# Nanobody design against a HicB-like antitoxin

The target is a bacterial protein containing a HicB-like antitoxin domain.

Target sequence: MKKYLVVIEKTATGYSAYSPDLEGCIATGKTRDEVEREMQEAIEFHLEGIARNGDPIPEPRTYSRYVEIPLG

Starting nanobody, numbered sequentially rather than by an antibody scheme: QVQLVESGGGLVQPGGSLRLSCAASGFTISEYLMTWVRQAPGKGPEWIATIFVSGYAQYADSTKGRFTISRDNAKNTLYLQMTSLKPEDTALYYCARLDYYTYGSVDGDYRGPGTQVTVSS

Predicted starting complex, target first:
């Protein structure tokens, strides 16, 4: 099972999602739960399209970490 | 009312550069996903680049390294800086705001009329 990093951002009307490892694979949703579901489906569809074109499946190469900075 | 108006297209020689502008009104572009799309004669639309609310950008493989999406929030204007232009970059270029609340999809109903870019020797 491969794990692709998903980044979720708040927008004026909800949320957007992308993966640094999957260019052009984007999802939106009104709630955080919705955008997470939409992104799961978007990734699956995106990878199916890559495979259908005969291209290699991109390997996950990113992860994220929060760093605490003592400010003020 | 939401409005997007592109400009900056024209005739340019191969290897040349152009900067496209997309002036937005009726909304604040920094609060939405903004996208450039192009459509060549007889072809379907091709996604070029998207800039996210954070300023993070993604690019299509066909133009990556040659095109840069950016925005000027004070002018409410989106840009596409194009370099090393090729004849295959000839297309109508338009910007779009991705509106996901219509039918739960990444379907951009808010787009401009486009600006023509022609790359020819």
């Amino acid at each position: 099972m491969k794990k692709y990093l998903v980044v979720i951002e708040k927008t004026a009307t909800g949320y957007s999602a992308y993966s640094p490892d999957l260019e052009g694979c984007i999802a939106t949703g009104k709630t955080r739960d919705e955008v997470e579901r939409e992104m799961q489906e978007a990734i699956e569809f995106h990878l199916e399209g890559i495979a259908r074109n005969g291209d290699p499946i991109p390997e996950p190469r990113t992860y994220s970490r929060y760093v605490e900075i003592p400010l003020g | 009312q939401v409005q997007l108006v592109e400009s900056g297209g024209g005739l340019v020689q191969p290897g040349g550069s152009l900067r496209l502008s997309c002036a937005a009104s009726g909304f604040t572009i920094s609060e939405y996903l903004m996208t450039w799309v192009r459509q060549a004669p007889g072809k379907g639309p091709e996604w070029i680049a998207t800039i996210f609310v954070s300023g993070y950008a993604q690019y299509a493989d066909s133009t990556k390294g040659r095109f840069t999406i950016s925005r000027d929030n004070a002018k409410n204007t989106l840009y596409l800086q194009m370099t090393s232009l090729k004849p295959e970059d000839t297309a109508l270029y338009y910007c779009a705001r991705l509106d996901y609340y219509t039918y739960g999809s990444v379907d951009g109903d808010y787009r401009g009329p486009g600006t023509q870019v022609t790359v020819s020797s």

All structures and effects on binding described here are computed predictions, not laboratory measurements.

## CDR2 and CDR3 at the target surface

The starting nanobody is the first reference, the design on which replacements are made until a better one takes over. The first replacement is Gln58 to Leu in CDR2, where the glutamine hydrogen-bonds to the backbone of target Ser19 and Gly24 and rests against Glu23. Predicted binding is about the same. Leu58 touches target Ile26 instead, while binder Tyr59 loses its backbone bond to target Glu23 and binder Asp61 comes close to that like charge. New hydrophobic contact may offset the polar losses.

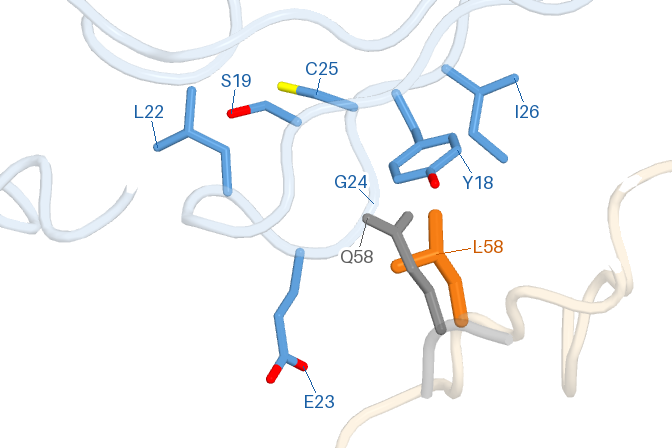
Gln58 to Leu, with the old side chain gray, the new one orange, and target residues including Ser19, Glu23, Gly24 and Ile26 blue. The close-ups each come from a single predicted structure, whose polar contacts are dashed; the description keeps to bonds found in a majority of the models.

Tyr101 to Glu changes a CDR3 residue that has no steady target contact. The design is predicted to bind much like the reference. The glutamate finds no partner either, which probably explains the indifference, although binder Tyr32 now touches target Thr13.

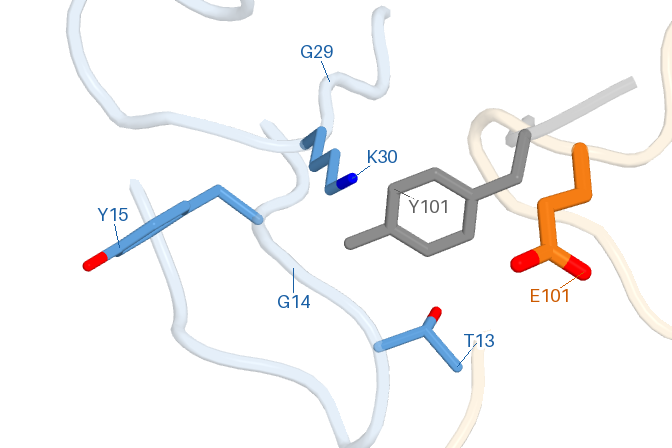
Tyr101 to Glu, shown with target Thr13, Tyr15 and Lys30.

Gly104 to Arg puts a long, positive side chain at another CDR3 position without a lasting contact. This is predicted to boost binding, and the design becomes the reference. Arg104 has no steady partner in this structure, but its neighbor Tyr103 gains contact with target Glu41. The benefit may be indirect, with the removal of a flexible glycine helping the loop settle against the target's helix.

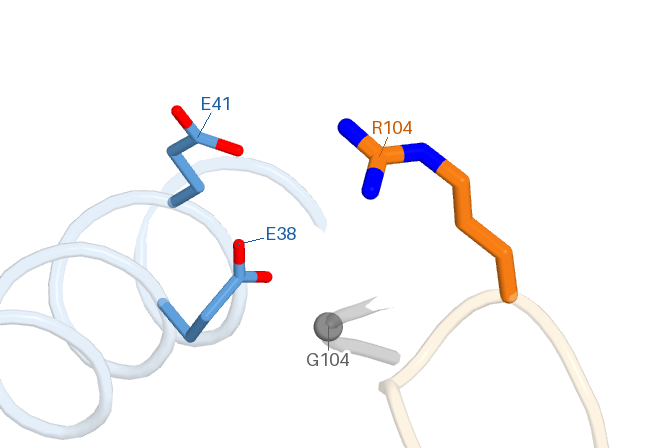
Gly104 to Arg near target Glu38 and Glu41, with the old binder laid onto the new pose.

Back in CDR2, Tyr59 to Glu alters a residue whose backbone hydrogen-bonds to target Glu23. Predicted binding hardly moves. The bond persists, as expected for an interaction that does not use the binder's side chain.

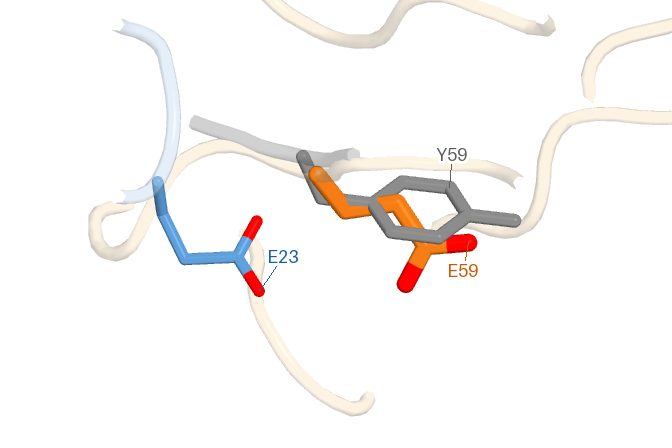
Tyr59 to Glu beside target Glu23.

Tyr100 to Asp replaces a CDR3 ring that only grazes target Thr28 and Lys30. The design is predicted to bind about as well as the reference. Asp100 stays in faint contact with Thr28, suggesting that the ring contributes little here.

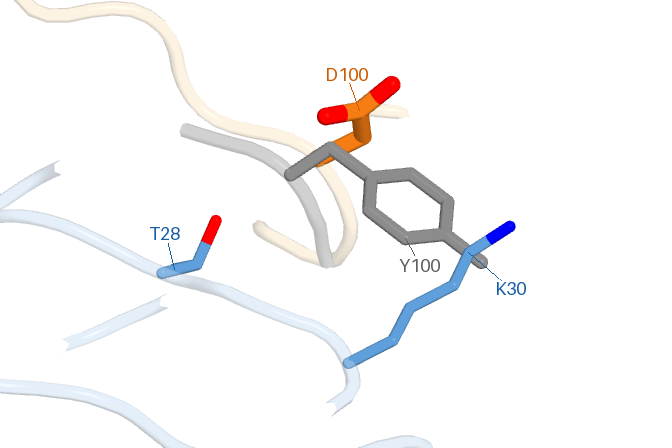
Tyr100 to Asp with target Thr28 and Lys30.

Tyr103 to His changes the ring lying against Glu41, Ala42 and Phe45 of the target's helix. This design is predicted to bind more tightly, so His103 joins Arg104 in the reference. Histidine touches the same residues, and binder Phe52 gains contact with target Ser16, although that also happens in designs with no predicted gain. The smaller ring may fit the helix better, but the contacts do not establish a reason.

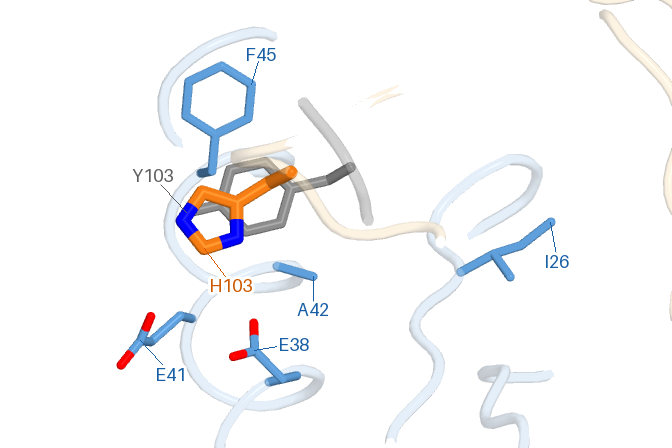
Tyr103 to His among target Glu38, Glu41, Ala42 and Phe45.

## The target's strands and adjoining loops

Leu98 to Glu introduces a charge at the base of CDR3, where the leucine makes no steady target contact. The replacement is predicted to diminish binding and is dropped. Glu98 hydrogen-bonds to target Thr13, and binder Thr102 to the backbone of target Gly24, but binder Tyr101 loses its backbone bonds to target Thr28. Leucine may support a loop shape that glutamate disturbs, at a cost the new bonds do not repay.

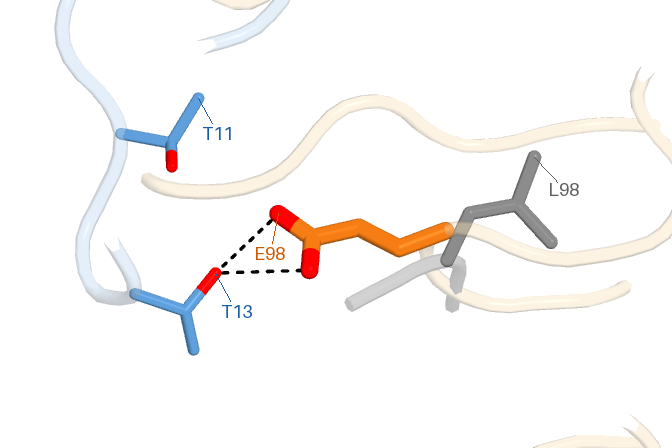
Leu98 to Glu with target Thr11 and Thr13.

Phe52 to Met exchanges the CDR2 ring resting on target Ser16, Tyr18 and Ile26 for a flexible chain. The design is predicted to bind more weakly, and Phe52 stays. Methionine still reaches Tyr18 and Ile26 but not Ser16, and the backbone pairing of binder Tyr101 with target Thr28 is lost. A broad, rigid ring probably covers this strand surface better.

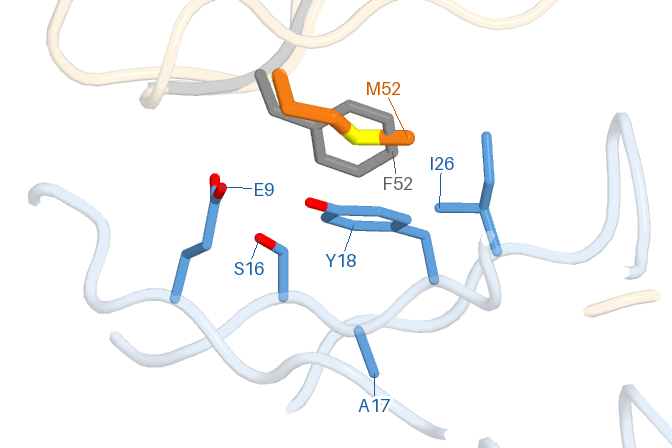
Phe52 to Met facing target Ser16, Tyr18 and Ile26.

Nearby, Thr50 to Phe enlarges a CDR2 side chain that touches target Ile26. The result is predicted to bind better, and Phe50 is carried forward with His103 and Arg104. The ring spans target Gly24 and Ile26, while binder Tyr32 and Asp99 gain contacts with target Thr13. Glycine leaves room above the backbone and isoleucine offers a hydrophobic surface, so a large nonpolar ring plausibly fills space that threonine leaves open.

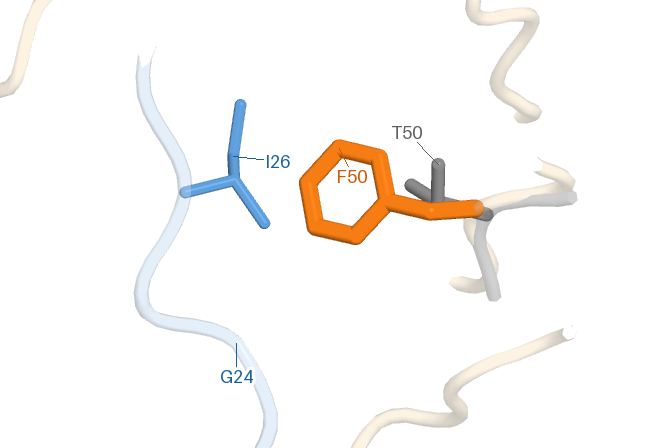
Thr50 to Phe with target Gly24 and Ile26.

## The target loop around Glu23

Gln58 to Lys puts a positive charge in place of the amide that bonds to the backbone of target Ser19 and Gly24 and lies against Glu23. This design is predicted to bind far worse and is set aside. Lys58 bonds to the backbone of target Ser19 and Leu22 and touches Tyr18 and Glu23, without forming a salt bridge. Binder Trp47 loses contact with target Gly24, and binder Tyr59 loses its bond to target Glu23. Since leucine is tolerated in the starting design, the likely problem is fitting a long, charged side chain here, more than losing glutamine.

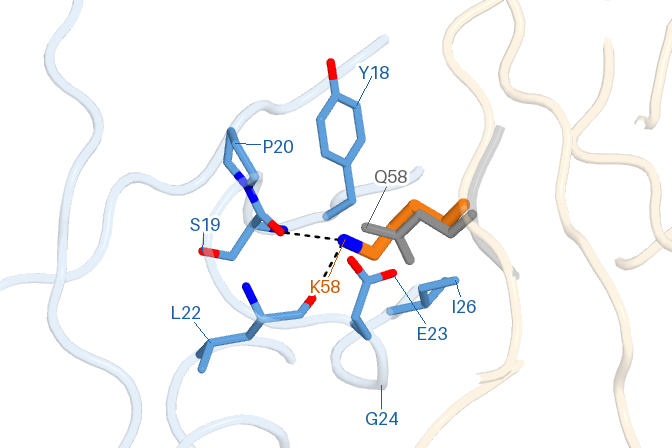
Gln58 to Lys among target Tyr18, Ser19, Leu22, Glu23 and Gly24.

Tyr59 to His revisits the residue that holds target Glu23 through its backbone. No clear change in binding is predicted. His59 keeps only a marginal contact with Glu23, which suggests that the bond is dispensable on its own.

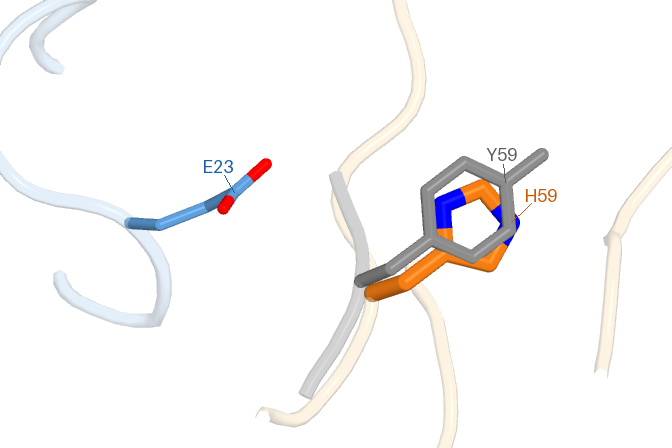
Tyr59 to His near target Glu23.

Tyr59 to Phe removes only the hydroxyl from that same backbone-bonded residue. Predicted binding stays level with the reference, which keeps its tyrosine. The bond to target Glu23 remains, and the similar results for glutamate, histidine and phenylalanine imply that this side chain matters little.

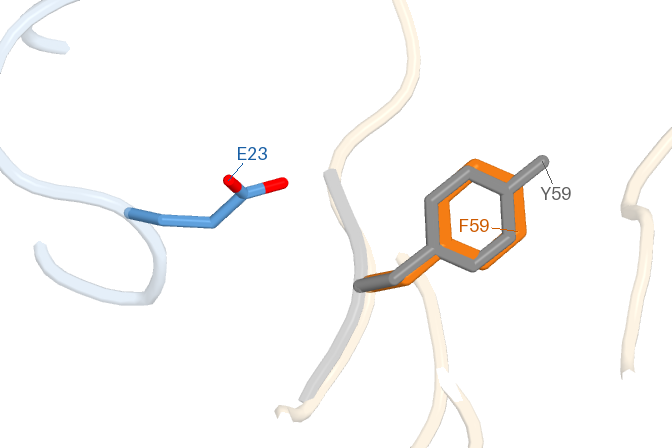
Tyr59 to Phe alongside target Glu23.

## CDR3 along the target's helix and strand edge

Arg104 to Lys changes a residue that, in the current reference, forms salt bridges with target Glu38 and Glu41. The design is predicted to bind about equally well. Lysine keeps the charge but makes no steady contact, so the bridges appear to add little, as is common for ion pairs exposed to water.

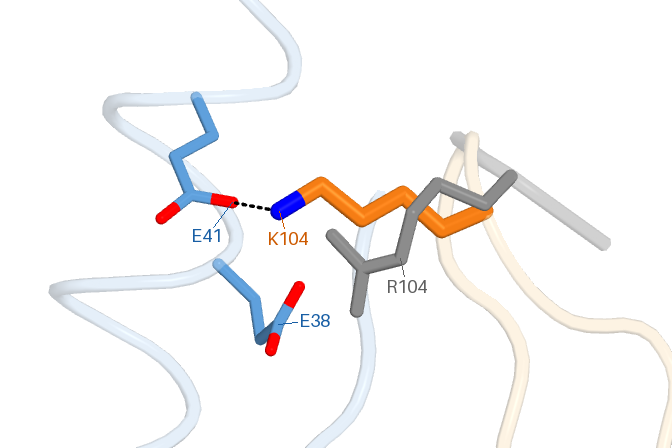
Arg104 to Lys with target Glu38 and Glu41.

Arg104 to Tyr removes the charge behind those salt bridges altogether. Predicted binding is again similar, and arginine is retained. Tyr104 hydrogen-bonds to target Glu41, while binder His103 trades its contacts with target Glu41 and Phe45 for Glu38. That arginine, lysine and tyrosine perform alike supports the idea that the earlier gain comes from replacing glycine.

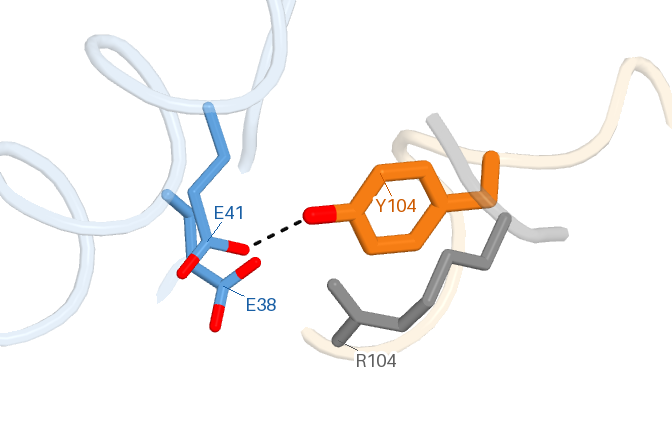
Arg104 to Tyr facing target Glu38 and Glu41.

Tyr101 to Ser shrinks a residue that now lies on target Ile26 and forms backbone hydrogen bonds with Thr28. The replacement is predicted to leave binding roughly unchanged. Ser101 only brushes Thr28, and binder His103 loses its helix contacts, while binder Leu33 reaches target Ile26 and binder Tyr100 reaches target Thr13. These gains may compensate for the rearranged loop.

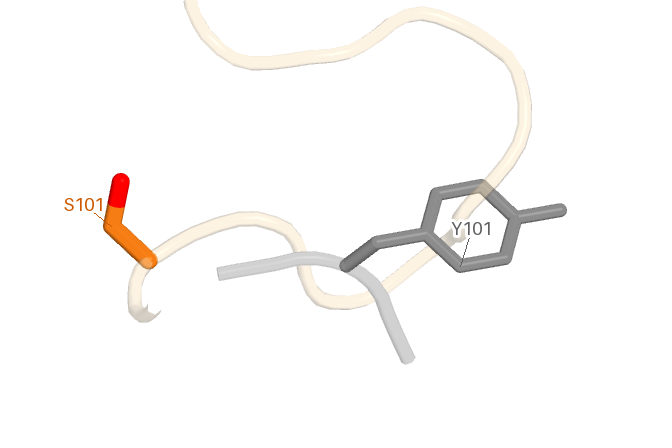
Tyr101 to Ser, with the old binder laid onto the new pose and no target residue close enough to draw.

Tyr101 to Gln places a longer polar side chain at the same site by target Ile26 and Thr28. This design too is predicted to bind like the reference, so Tyr101 stays. Gln101 has no steady partner, and binder His103 lets go of target Glu41 and Ala42. The contacts do not explain why these losses cost so little.

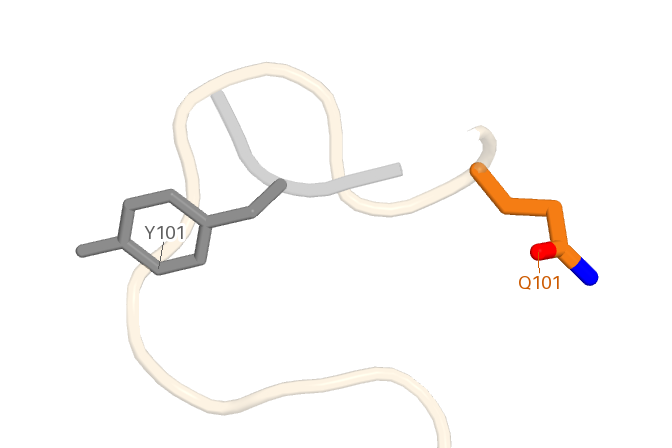
Tyr101 to Gln, with the old binder overlaid on the new pose and no target residue within drawing range.

## CDR1 and CDR2 by target Ala12 and Ile26

Glu31 to Tyr alters a CDR1 residue that touches target Ala12 and pairs with it backbone to backbone. Predicted binding is essentially unaltered, and the replacement is not kept. Tyr31 preserves the pairing, although binder Tyr32 and Asp99 lose their contacts with target Thr13. The position seems to work mainly through its backbone.

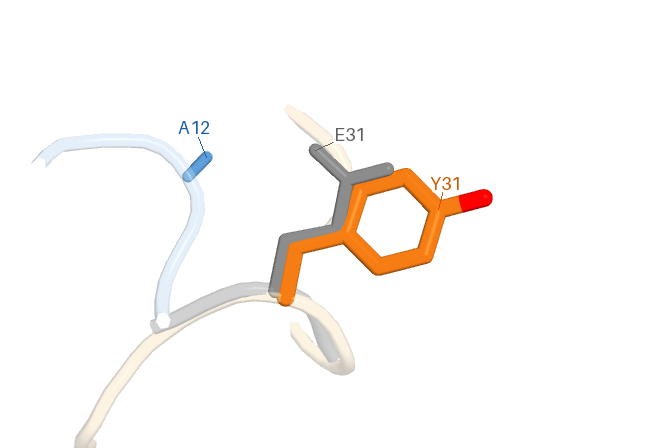
Glu31 to Tyr beside target Ala12.

Phe50 to Ala reduces the ring covering target Gly24 and Ile26 to a methyl group. The design is predicted to bind more weakly, so Phe50 remains. Alanine scarcely reaches Ile26, and the contacts of binder Tyr32 and Asp99 with target Thr13 disappear. Those also vanish with Tyr31 at no evident cost, which points to the uncovered hydrophobic patch as the likelier cause.

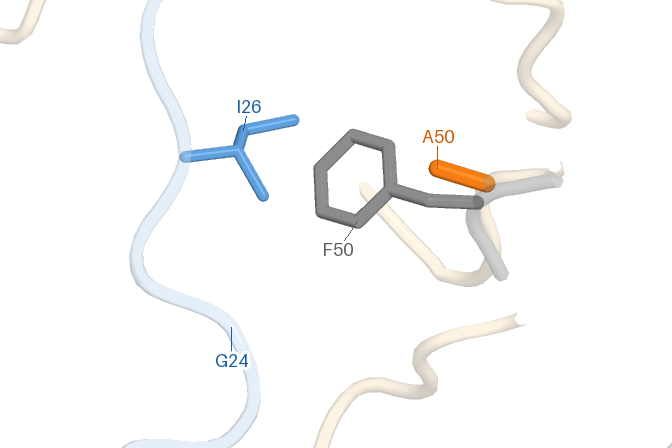
Phe50 to Ala with target Gly24 and Ile26.

## The whole interface

The best design overall carries Thr50 to Phe, Tyr103 to His and Gly104 to Arg. It is predicted to bind far better than the starting nanobody, and its interface is modelled with confidence.

Final sequence: QVQLVESGGGLVQPGGSLRLSCAASGFTISEYLMTWVRQAPGKGPEWIAFIFVSGYAQYADSTKGRFTISRDNAKNTLYLQMTSLKPEDTALYYCARLDYYTHRSVDGDYRGPGTQVTVSS

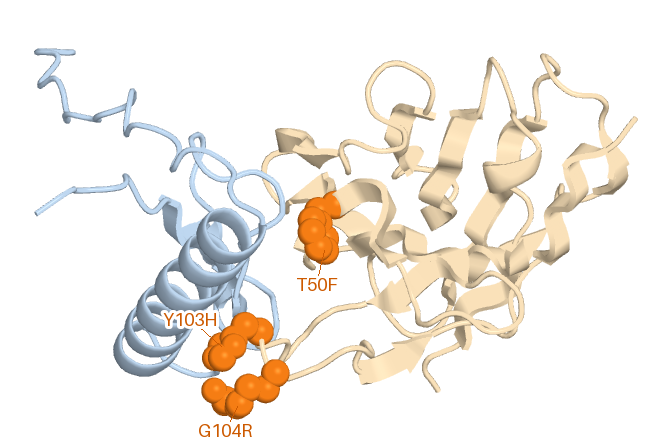
The final complex, with the target pale blue, the binder pale orange and the side chains that differ from the start shown as orange spheres.

The predictions favor aromatic coverage of the target surface formed by Tyr18, Gly24 and Ile26. Phenylalanine is the best residue tried at both binder positions 50 and 52, with binder Trp47 and Tyr56 touching the same patch. Against the target's helix, histidine is preferred to tyrosine at binder position 103. Position 104 does better with arginine than with glycine, but seems not to need a positive charge.

Backbone hydrogen bonds tie the binder's loops to target Glu9, Ala12, Glu23 and Thr28. Binder positions 31, 59, 100 and 101 take part in them and tolerate every replacement tried, even some that break the bonds, so a visible contact is not necessarily an important one.

The predictions argue against small residues at binder position 50, methionine at 52, glutamate in place of Leu98 and, most strongly, lysine at 58, where uncharged glutamine or leucine is accepted. They favor filling the hydrophobic patch and supporting the shape of CDR3 over adding a charge simply because a polar partner lies nearby.